# Minibinder designs against a gammaproteobacterial glycerophosphodiester phosphodiesterase family protein

Target sequence: MNKILNALCLLATAGAWAAPQLIAHRGGTGDAPENTLPAIKLALENNAEAIWVTVQLSRDGVPVLYRSSDLSALTNSEGKVSSLTAAELAKVDAGWKWGDDSHPWRGKQATIPTLQSVLQQWPHTFFYI

Starting binder sequence: QPPRQTVRIYDPDGGERPVDITLPPGLRIIILMPGEDEDDEEAMERFLEENPAQVPVDDGGEQPNTREERDRLLDRILQVLRELAALQ

Here is the predicted structure of the unmutated complex.
Amino acid sequence: MNKILNALCLLATAGAWAAPQLIAHRGGTGDAPENTLPAIKLALENNAEAIWVTVQLSRDGVPVLYRSSDLSALTNSEGKVSSLTAAELAKVDAGWKWGDDSHPWRGKQATIPTLQSVLQQWPHTFFYI
Amino acid sequence: QPPRQTVRIYDPDGGERPVDITLPPGLRIIILMPGEDEDDEEAMERFLEENPAQVPVDDGGEQPNTREERDRLLDRILQVLRELAALQ
């Protein structure tokens, strides 16, 4: 776990819900590309109490996980999330630019997921959206 | 009635809003709506200040949206949640 900033401890002072002590920002970014299934999986394996993801709409109106205004910021694609369908986004490599010169997540199926797939895969998790 | 901690919407214009959606047990969701000219990092920071907690560090954001775009996104998120609830 090398992202100190995604490991913030939250004191539980809220009324009915205790605030989580550890929120993984953007699905956790220390060992995997942000807002991807691998990042969420690793954050939960490293005891994140909540997962904070960013959602945008695809061209066909499907909520998908991606934060930047342009796909070129993190991926092997260009343009806006709203310019591609969710099916097309599922083929976009969100691990393309991650890491140092070795690019260890390039070509590893760390693609842009739908919100539905994330929530179905982790049906017992706390999410900020 | 399901636990009220299943889904909550935090709207800067009206605070927490009720949501009539029941999710699978253990799945909890807070939806943070950014205010006008506010990005998602700023919305989370404000939420944490109002609900005492640590502040996540900002990696930079570029996504101020119009109110119409925010409302459409929220509607689609809620549709996903309703579809999940229907599978139960």

All structures and binding effects here are computed and would need confirming by experiment.

## Design 1: Met27 and Asp83

The starting binder, the first parent, takes methionine in place of Leu27, a loop residue against target Pro123 and Phe127, and aspartate in place of Glu83, which grazes target Gln116. It is predicted to hold on about as tightly as before, so neither swap is kept. Met27 touches target Leu119 and Pro123, apparently trading one hydrophobic fit for another.

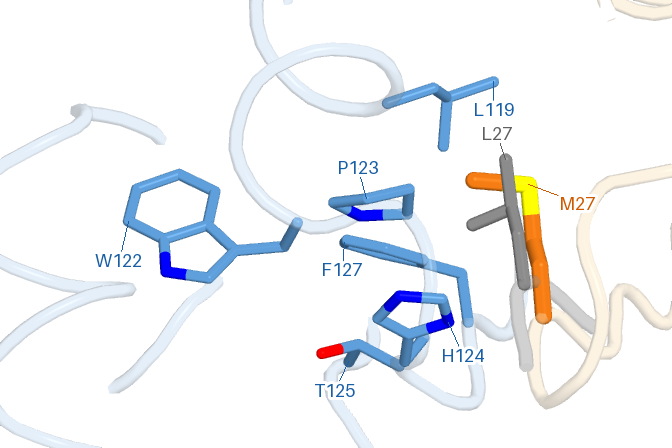
Methionine (orange) in place of Leu27 (gray), with target Leu119, Pro123 and Phe127 (blue). Only one of the repeated predictions is pictured each time, with dashes for its possible hydrogen bonds; a bond that most other predictions lack is treated as absent in the text.

## Design 2: Asn26, Asp54 and Ser81

Asparagine replaces Gly26, whose backbone bonds to target Thr125. Aspartate replaces Gln54 and serine replaces Leu81, both marginal contacts. The predicted consequence is greatly weakened binding. No reliable complex emerges, leaving the cause unclear, and the parent stays.

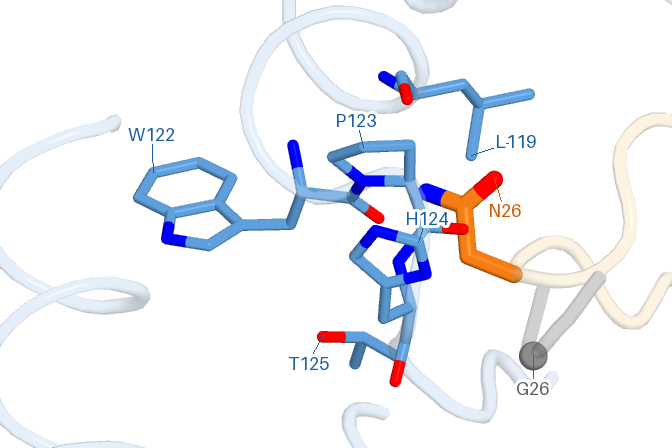
Asparagine in place of Gly26, overlaid on the parent's pose beside target His124 and Thr125.

## Design 3: Ile73 and Tyr77

The second helix takes isoleucine in place of Leu73, which covers target Val55, Gln56 and Leu57, and tyrosine in place of Ile77, which meets target Val55 and Leu115. Modelled binding is reduced, and both are dropped. Tyr77 reaches target Pro63 and Ile129, but Ile73 retains only Leu57, suggesting a poorer fit to this hydrophobic patch.

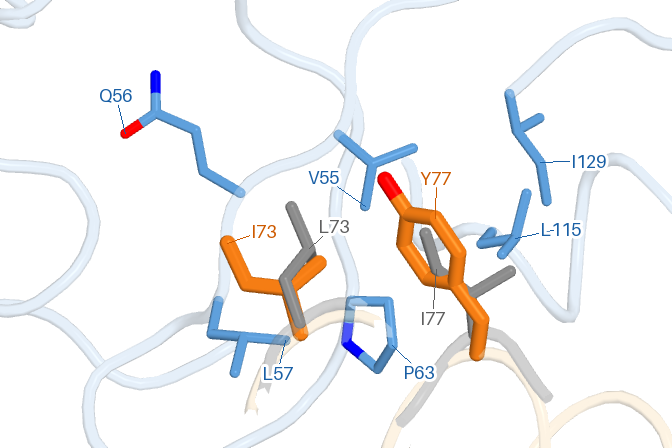
Isoleucine and tyrosine in place of Leu73 and Ile77, with target Val55, Leu57 and Pro63.

## Design 4: Trp29 and Trp31

The third strand takes tryptophan in place of both Ile29, which rests on target Leu119 and Ile129, and Ile31, which brushes Ile129. The binder is expected to hold on far more loosely than the parent, which stays. No dependable pose results; the large rings may crowd the paired strands.

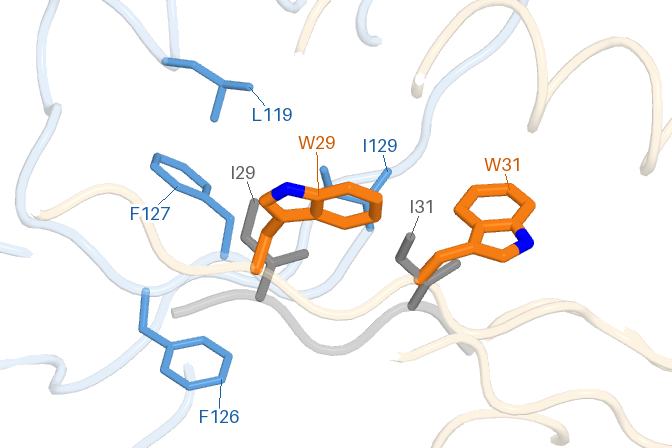
Tryptophan in place of Ile29 and Ile31, with target Leu119 and Ile129.

## Design 5: Gln27 and Gln62

Glutamine goes in place of both Leu27, against target Pro123 and Phe127, and Glu62, a loop residue hydrogen-bonded to target Ser69. The computed consequence is strengthened binding, making this the parent. The pose shifts, Gln27 hydrogen-bonds to the target backbone at Leu119 and Trp122, and Gln62 lies against target Arg67. An amide plausibly suits that exposed backbone, though either swap could be responsible.

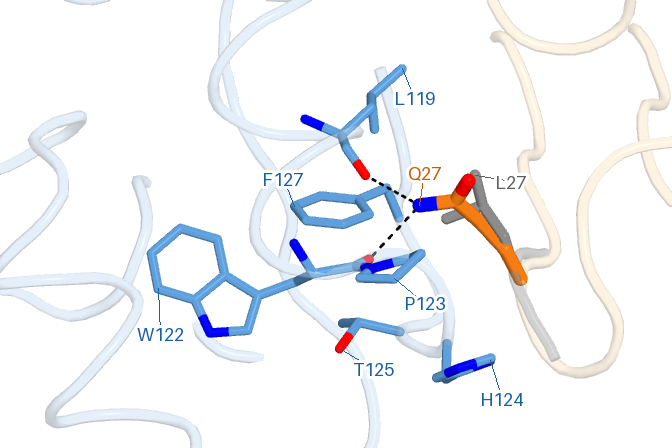
Glutamine in place of Leu27, with target Leu119, Trp122 and Pro123.

## Design 6: Asp54 and Gln87

Aspartate replaces loop residue Gln54, now backbone-paired with target Gln21 and Ile23, and glutamine replaces Leu87, which skims target Gln120. Predicted binding is reduced, and neither is kept. Gln87 gains a hydrogen bond to Gln120, but Asp54 loses the backbone pairing, which probably matters more.

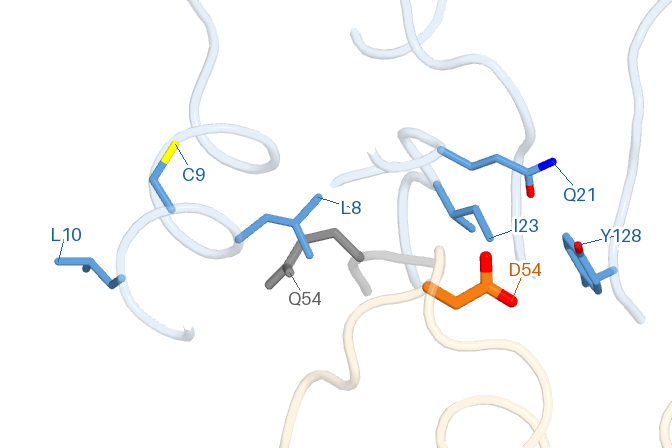
Aspartate in place of Gln54, with target Gln21 and Ile23.

## Design 7: Ile32, Asp41 and Asp54

Isoleucine replaces Leu32, a strand residue along target Tyr128 and Ile129. Aspartate replaces both the backbone-paired Gln54 and Glu41, which salt-bridges target Arg26 and Arg67 from the first helix. The modelled hold is looser, so the parent stays. Ile32 preserves its contacts and Asp41 its salt bridges, though with less packing. Asp54 disengages, making it the likeliest cause.

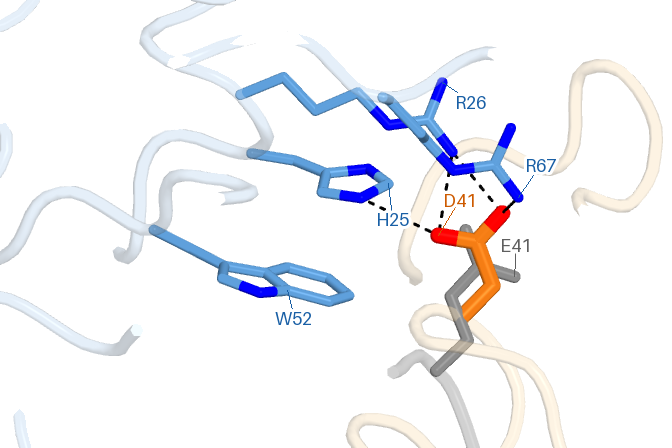
Aspartate in place of Glu41, with target Arg26, Trp52 and Arg67.

## Design 8: Asn24, Pro53 and Ile84

Asparagine replaces Pro24, near target Pro123; proline replaces Ala53, against target Ile23; and isoleucine replaces Leu84, against target Leu119 and Gln120. The predicted result is weakened binding, and all are dropped. Asn24 and Ile84 add contacts, but binder positions 53 and 55 release target Ile23, perhaps because proline constrains their loop.

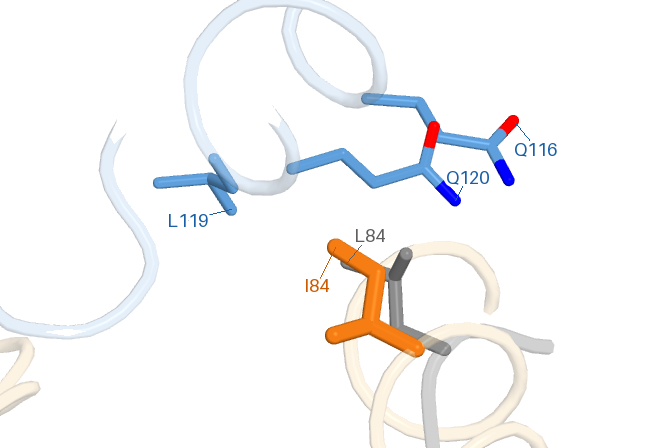
Isoleucine in place of Leu84, with target Gln116, Leu119 and Gln120.

## Design 9: Leu25, Val32 and Asn56

Leucine replaces Pro25, backbone-bonded to target His124; valine replaces Leu32, against target Tyr128; and asparagine replaces Pro56, which grazes target Ile23 and His25. Computed binding is essentially unchanged, and the parent stays. Asn56 pairs with the Ile23 backbone while binder Gln27 loses its bond to target Leu119, so gains and losses may cancel.

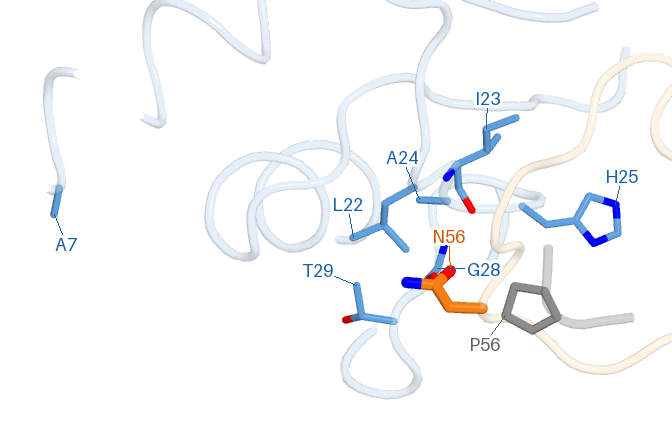
Asparagine in place of Pro56, with target Leu22, Ile23 and His25.

## Design 10: Asp41 and Glu72

Aspartate goes in place of Glu41, which lies across target His25, Trp52 and Arg67, and glutamate in place of Arg72, against target Leu57. The binder is predicted to hold on more loosely, so neither is kept. The salt bridges and Leu57 contact survive, but packing on target Trp52 and Ile23 thins. That or the charge reversal could be responsible.

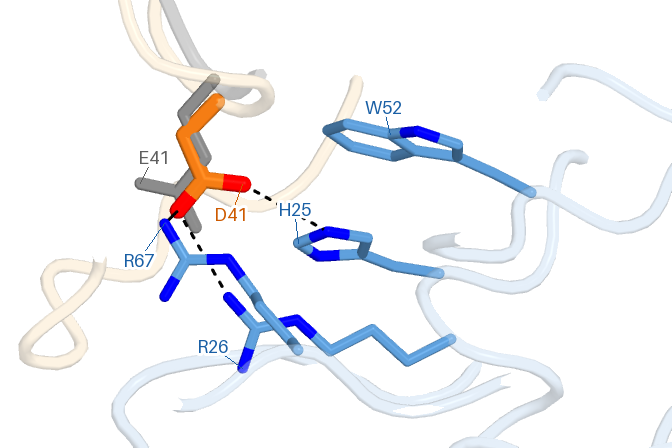
Aspartate in place of Glu41, with target His25, Arg26, Trp52 and Arg67.

## Design 11: Met29, Lys76 and Ile80

Methionine replaces Ile29, against target Leu119 and Ile129, while lysine replaces Arg76 and isoleucine replaces Val80, both against target Pro63. The modelled consequence is greatly weakened binding, and the parent stays. All three keep their contacts. Binder Asp58 nears the like-charged target Glu34, but the contacts hardly explain so large a loss.

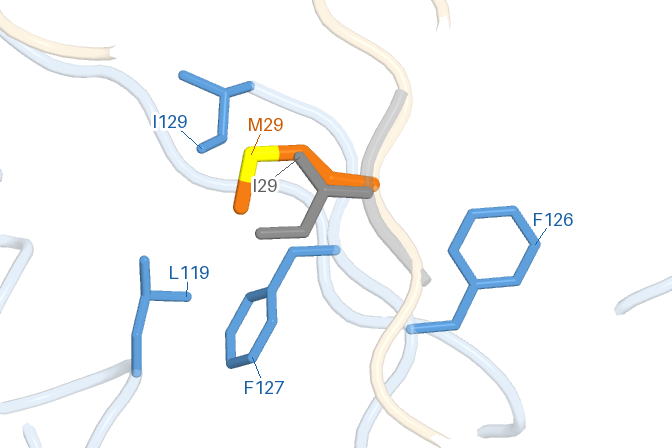
Methionine in place of Ile29, with target Leu119 and Ile129.

## Design 12: Gly37 and Gly52

Glycine goes in place of two loop residues: Asp37, which has no lasting contact, and Pro52, which brushes target Pro20. Predicted binding is improved, and both carry forward. Neither glycine engages the target, but binder Asp58 reaches target His25 and binder Gly60 bonds to target Arg67, possibly through added loop flexibility.

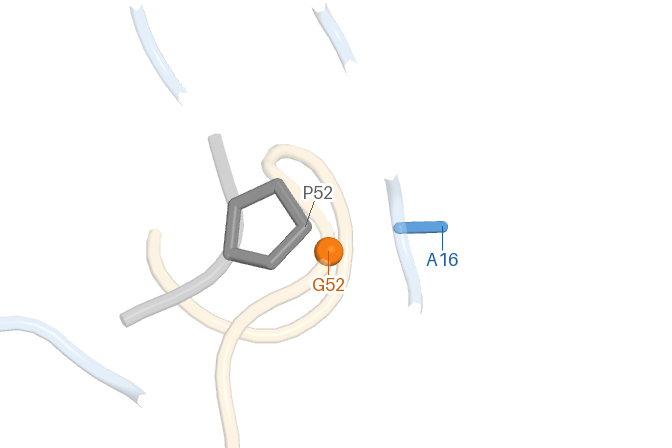
Glycine in place of Pro52, with target Ala16.

## Design 13: Ile32, Thr39 and Met48

Isoleucine replaces Leu32, against target Tyr128; threonine replaces Asp39, salt-bridged to target Arg67; and methionine replaces Leu48, a first-helix residue just reaching target Ile23. The expected hold is tighter, making this the parent. Ile32 keeps its contacts, and Met48 spreads over target Cys9, Leu11 and Ile23. Binder positions 39 and 40 release Arg67 as binder Asp58 takes it up, so broader hydrophobic packing may supply the gain.

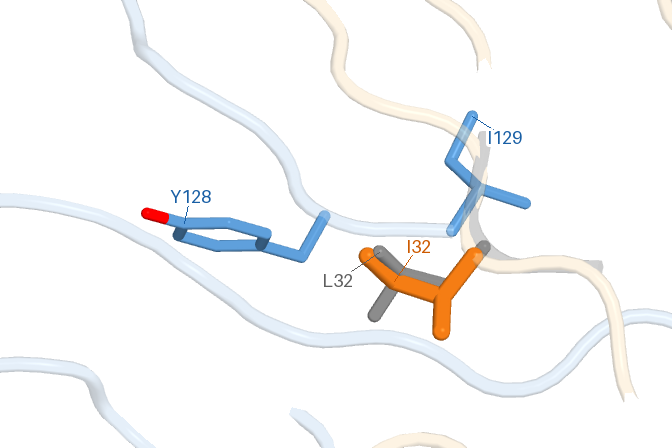
Isoleucine in place of Leu32, with target Tyr128 and Ile129.

## Design 14: Val29, Asp41 and Ile53

Valine replaces Ile29, against target Leu119 and Ile129; aspartate replaces the salt-bridging Glu41; and isoleucine replaces Ala53, now against target Leu11. The computed result is strengthened binding, and all three carry forward. Val29 retains Ile129, Asp41 keeps both salt bridges, and Ile53 meets target Ile23. New packing by binder Met44, Met48 and Val55 may help. Asp41 also appears in two losing designs, so its own effect is unresolved.

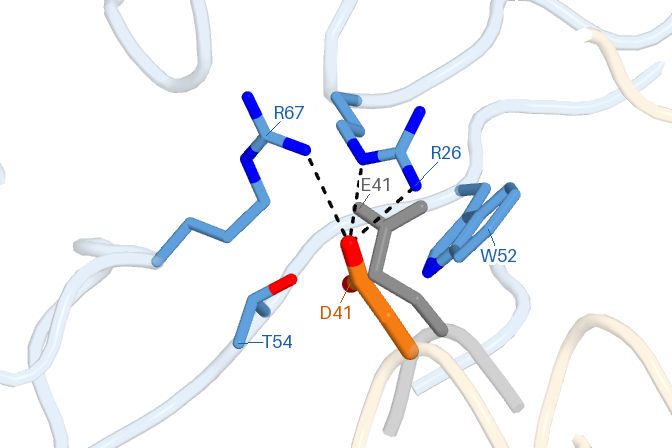
Aspartate in place of Glu41, with target Arg26 and Arg67.

## Design 15: Arg27 and His62

Arginine replaces Gln27, bonded to the target backbone at Leu119 and Trp122, and histidine replaces Gln62, against target Arg67. Predicted binding is sharply reduced, and the parent stays. Arg27 bonds to target Leu119 and Pro123, His62 reaches target Gln56, and binder Gly61 loses its bonds to target Ser68 and Ser69. Losing that loop anchor may contribute.

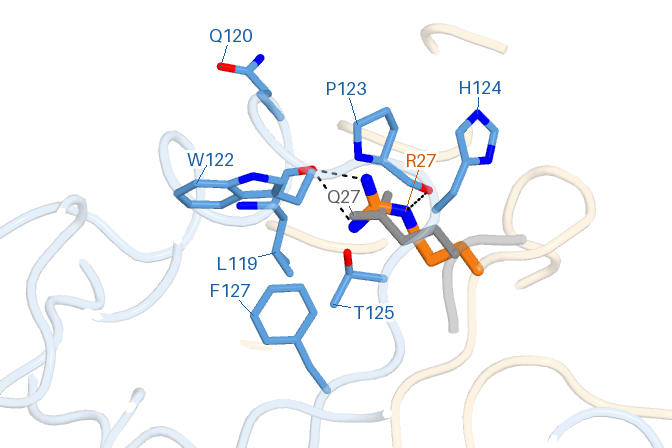
Arginine in place of Gln27, with target Leu119, Trp122 and Pro123.

## Design 16: His32 and Tyr44

Histidine goes in place of Ile32, backbone-paired with target Ile129, and tyrosine in place of Met44, a first-helix residue against target Trp52, Tyr128 and Ile129. The modelled hold is looser, and both are dropped. His32 adds contacts, but Tyr44 trades Ile129 for target His25, and binder Val55 leaves Trp52. Rigid rings may fit this aromatic patch less well.

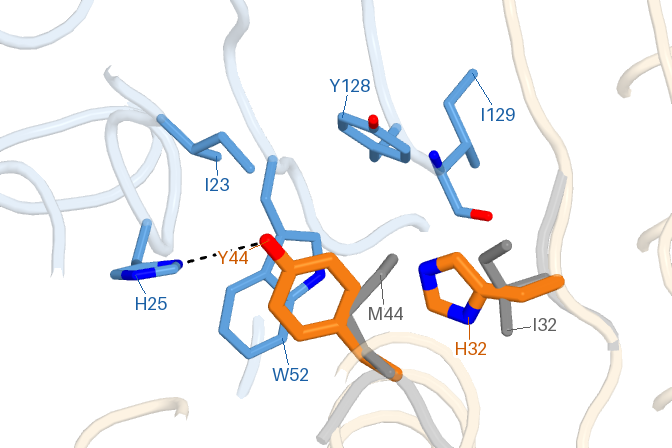
Histidine and tyrosine in place of Ile32 and Met44, with target Trp52, Tyr128 and Ile129.

## Design 17: Glu62 and Glu76

Glutamate replaces both Gln62, against target Arg67, and Arg76, which covers target Leu57 and Pro63 and bonds to the target Gly61 backbone. The predicted consequence is weakened binding, so the parent stays. Glu76 keeps the packing but cannot donate that bond. Glu62 bonds to target Ser69, while binder Gly61 releases target Ser68 and Ser69. Either loss could matter.

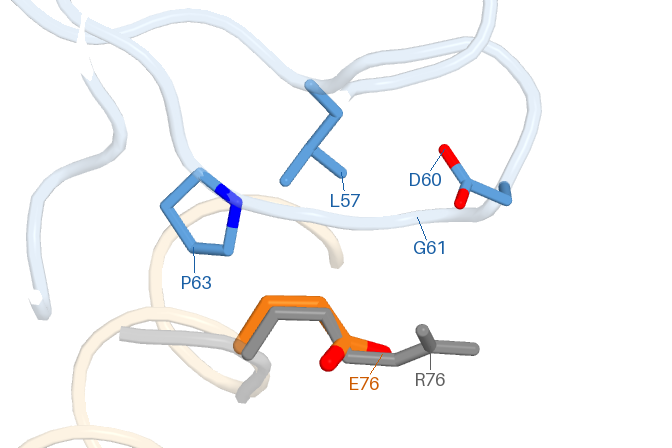
Glutamate in place of Arg76, with target Leu57, Asp60, Gly61 and Pro63.

## The final design

Design 14 is the best overall, with predicted binding far better than the start. It carries Gln27, Val29, Ile32, Gly37, Thr39, Asp41, Met48, Gly52, Ile53 and Gln62.

Final sequence: QPPRQTVRIYDPDGGERPVDITLPPGQRVIIIMPGEGETDDEAMERFMEENGIQVPVDDGGQQPNTREERDRLLDRILQVLRELAALQ

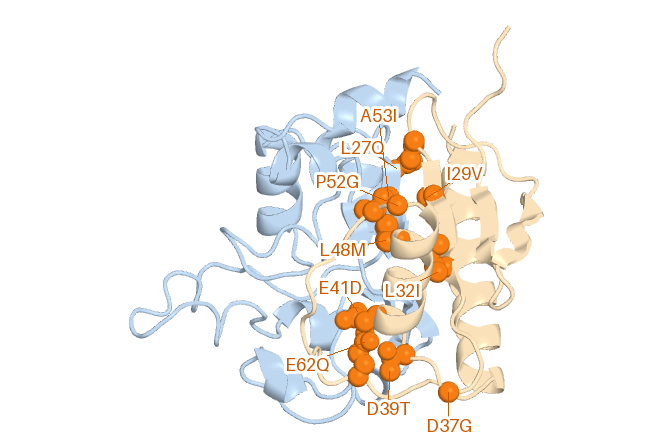
The final complex, with the target pale blue, the binder pale orange and changed side chains as orange spheres.

## What this target wants

No swap is tested alone, so these preferences are inferences. The predictions favor a binder strand at positions 28 to 32 that pairs with the backbone of target Phe127 and Ile129, with compact aliphatic side chains at 29 and 32. Glutamine suits binder positions 27 and 62, where it hydrogen-bonds to the target backbone.

They also favor an acid at binder position 41 for target Arg26 and Arg67, and hydrophobic side chains at 44, 48, 53 and 55 over target Ile23, Trp52 and Tyr128. On the binder's second helix, Leu73, Arg76, Ile77, Val80 and Leu84 cover the patch around target Leu57, Pro63 and Leu119, and no design altering them improves predicted binding.

The predictions disfavor combinations with tryptophan or methionine at binder position 29, aspartate at 54, proline at 53 or rings at 32 and 44, and those that detach binder Gly61 from target Ser68 and Ser69.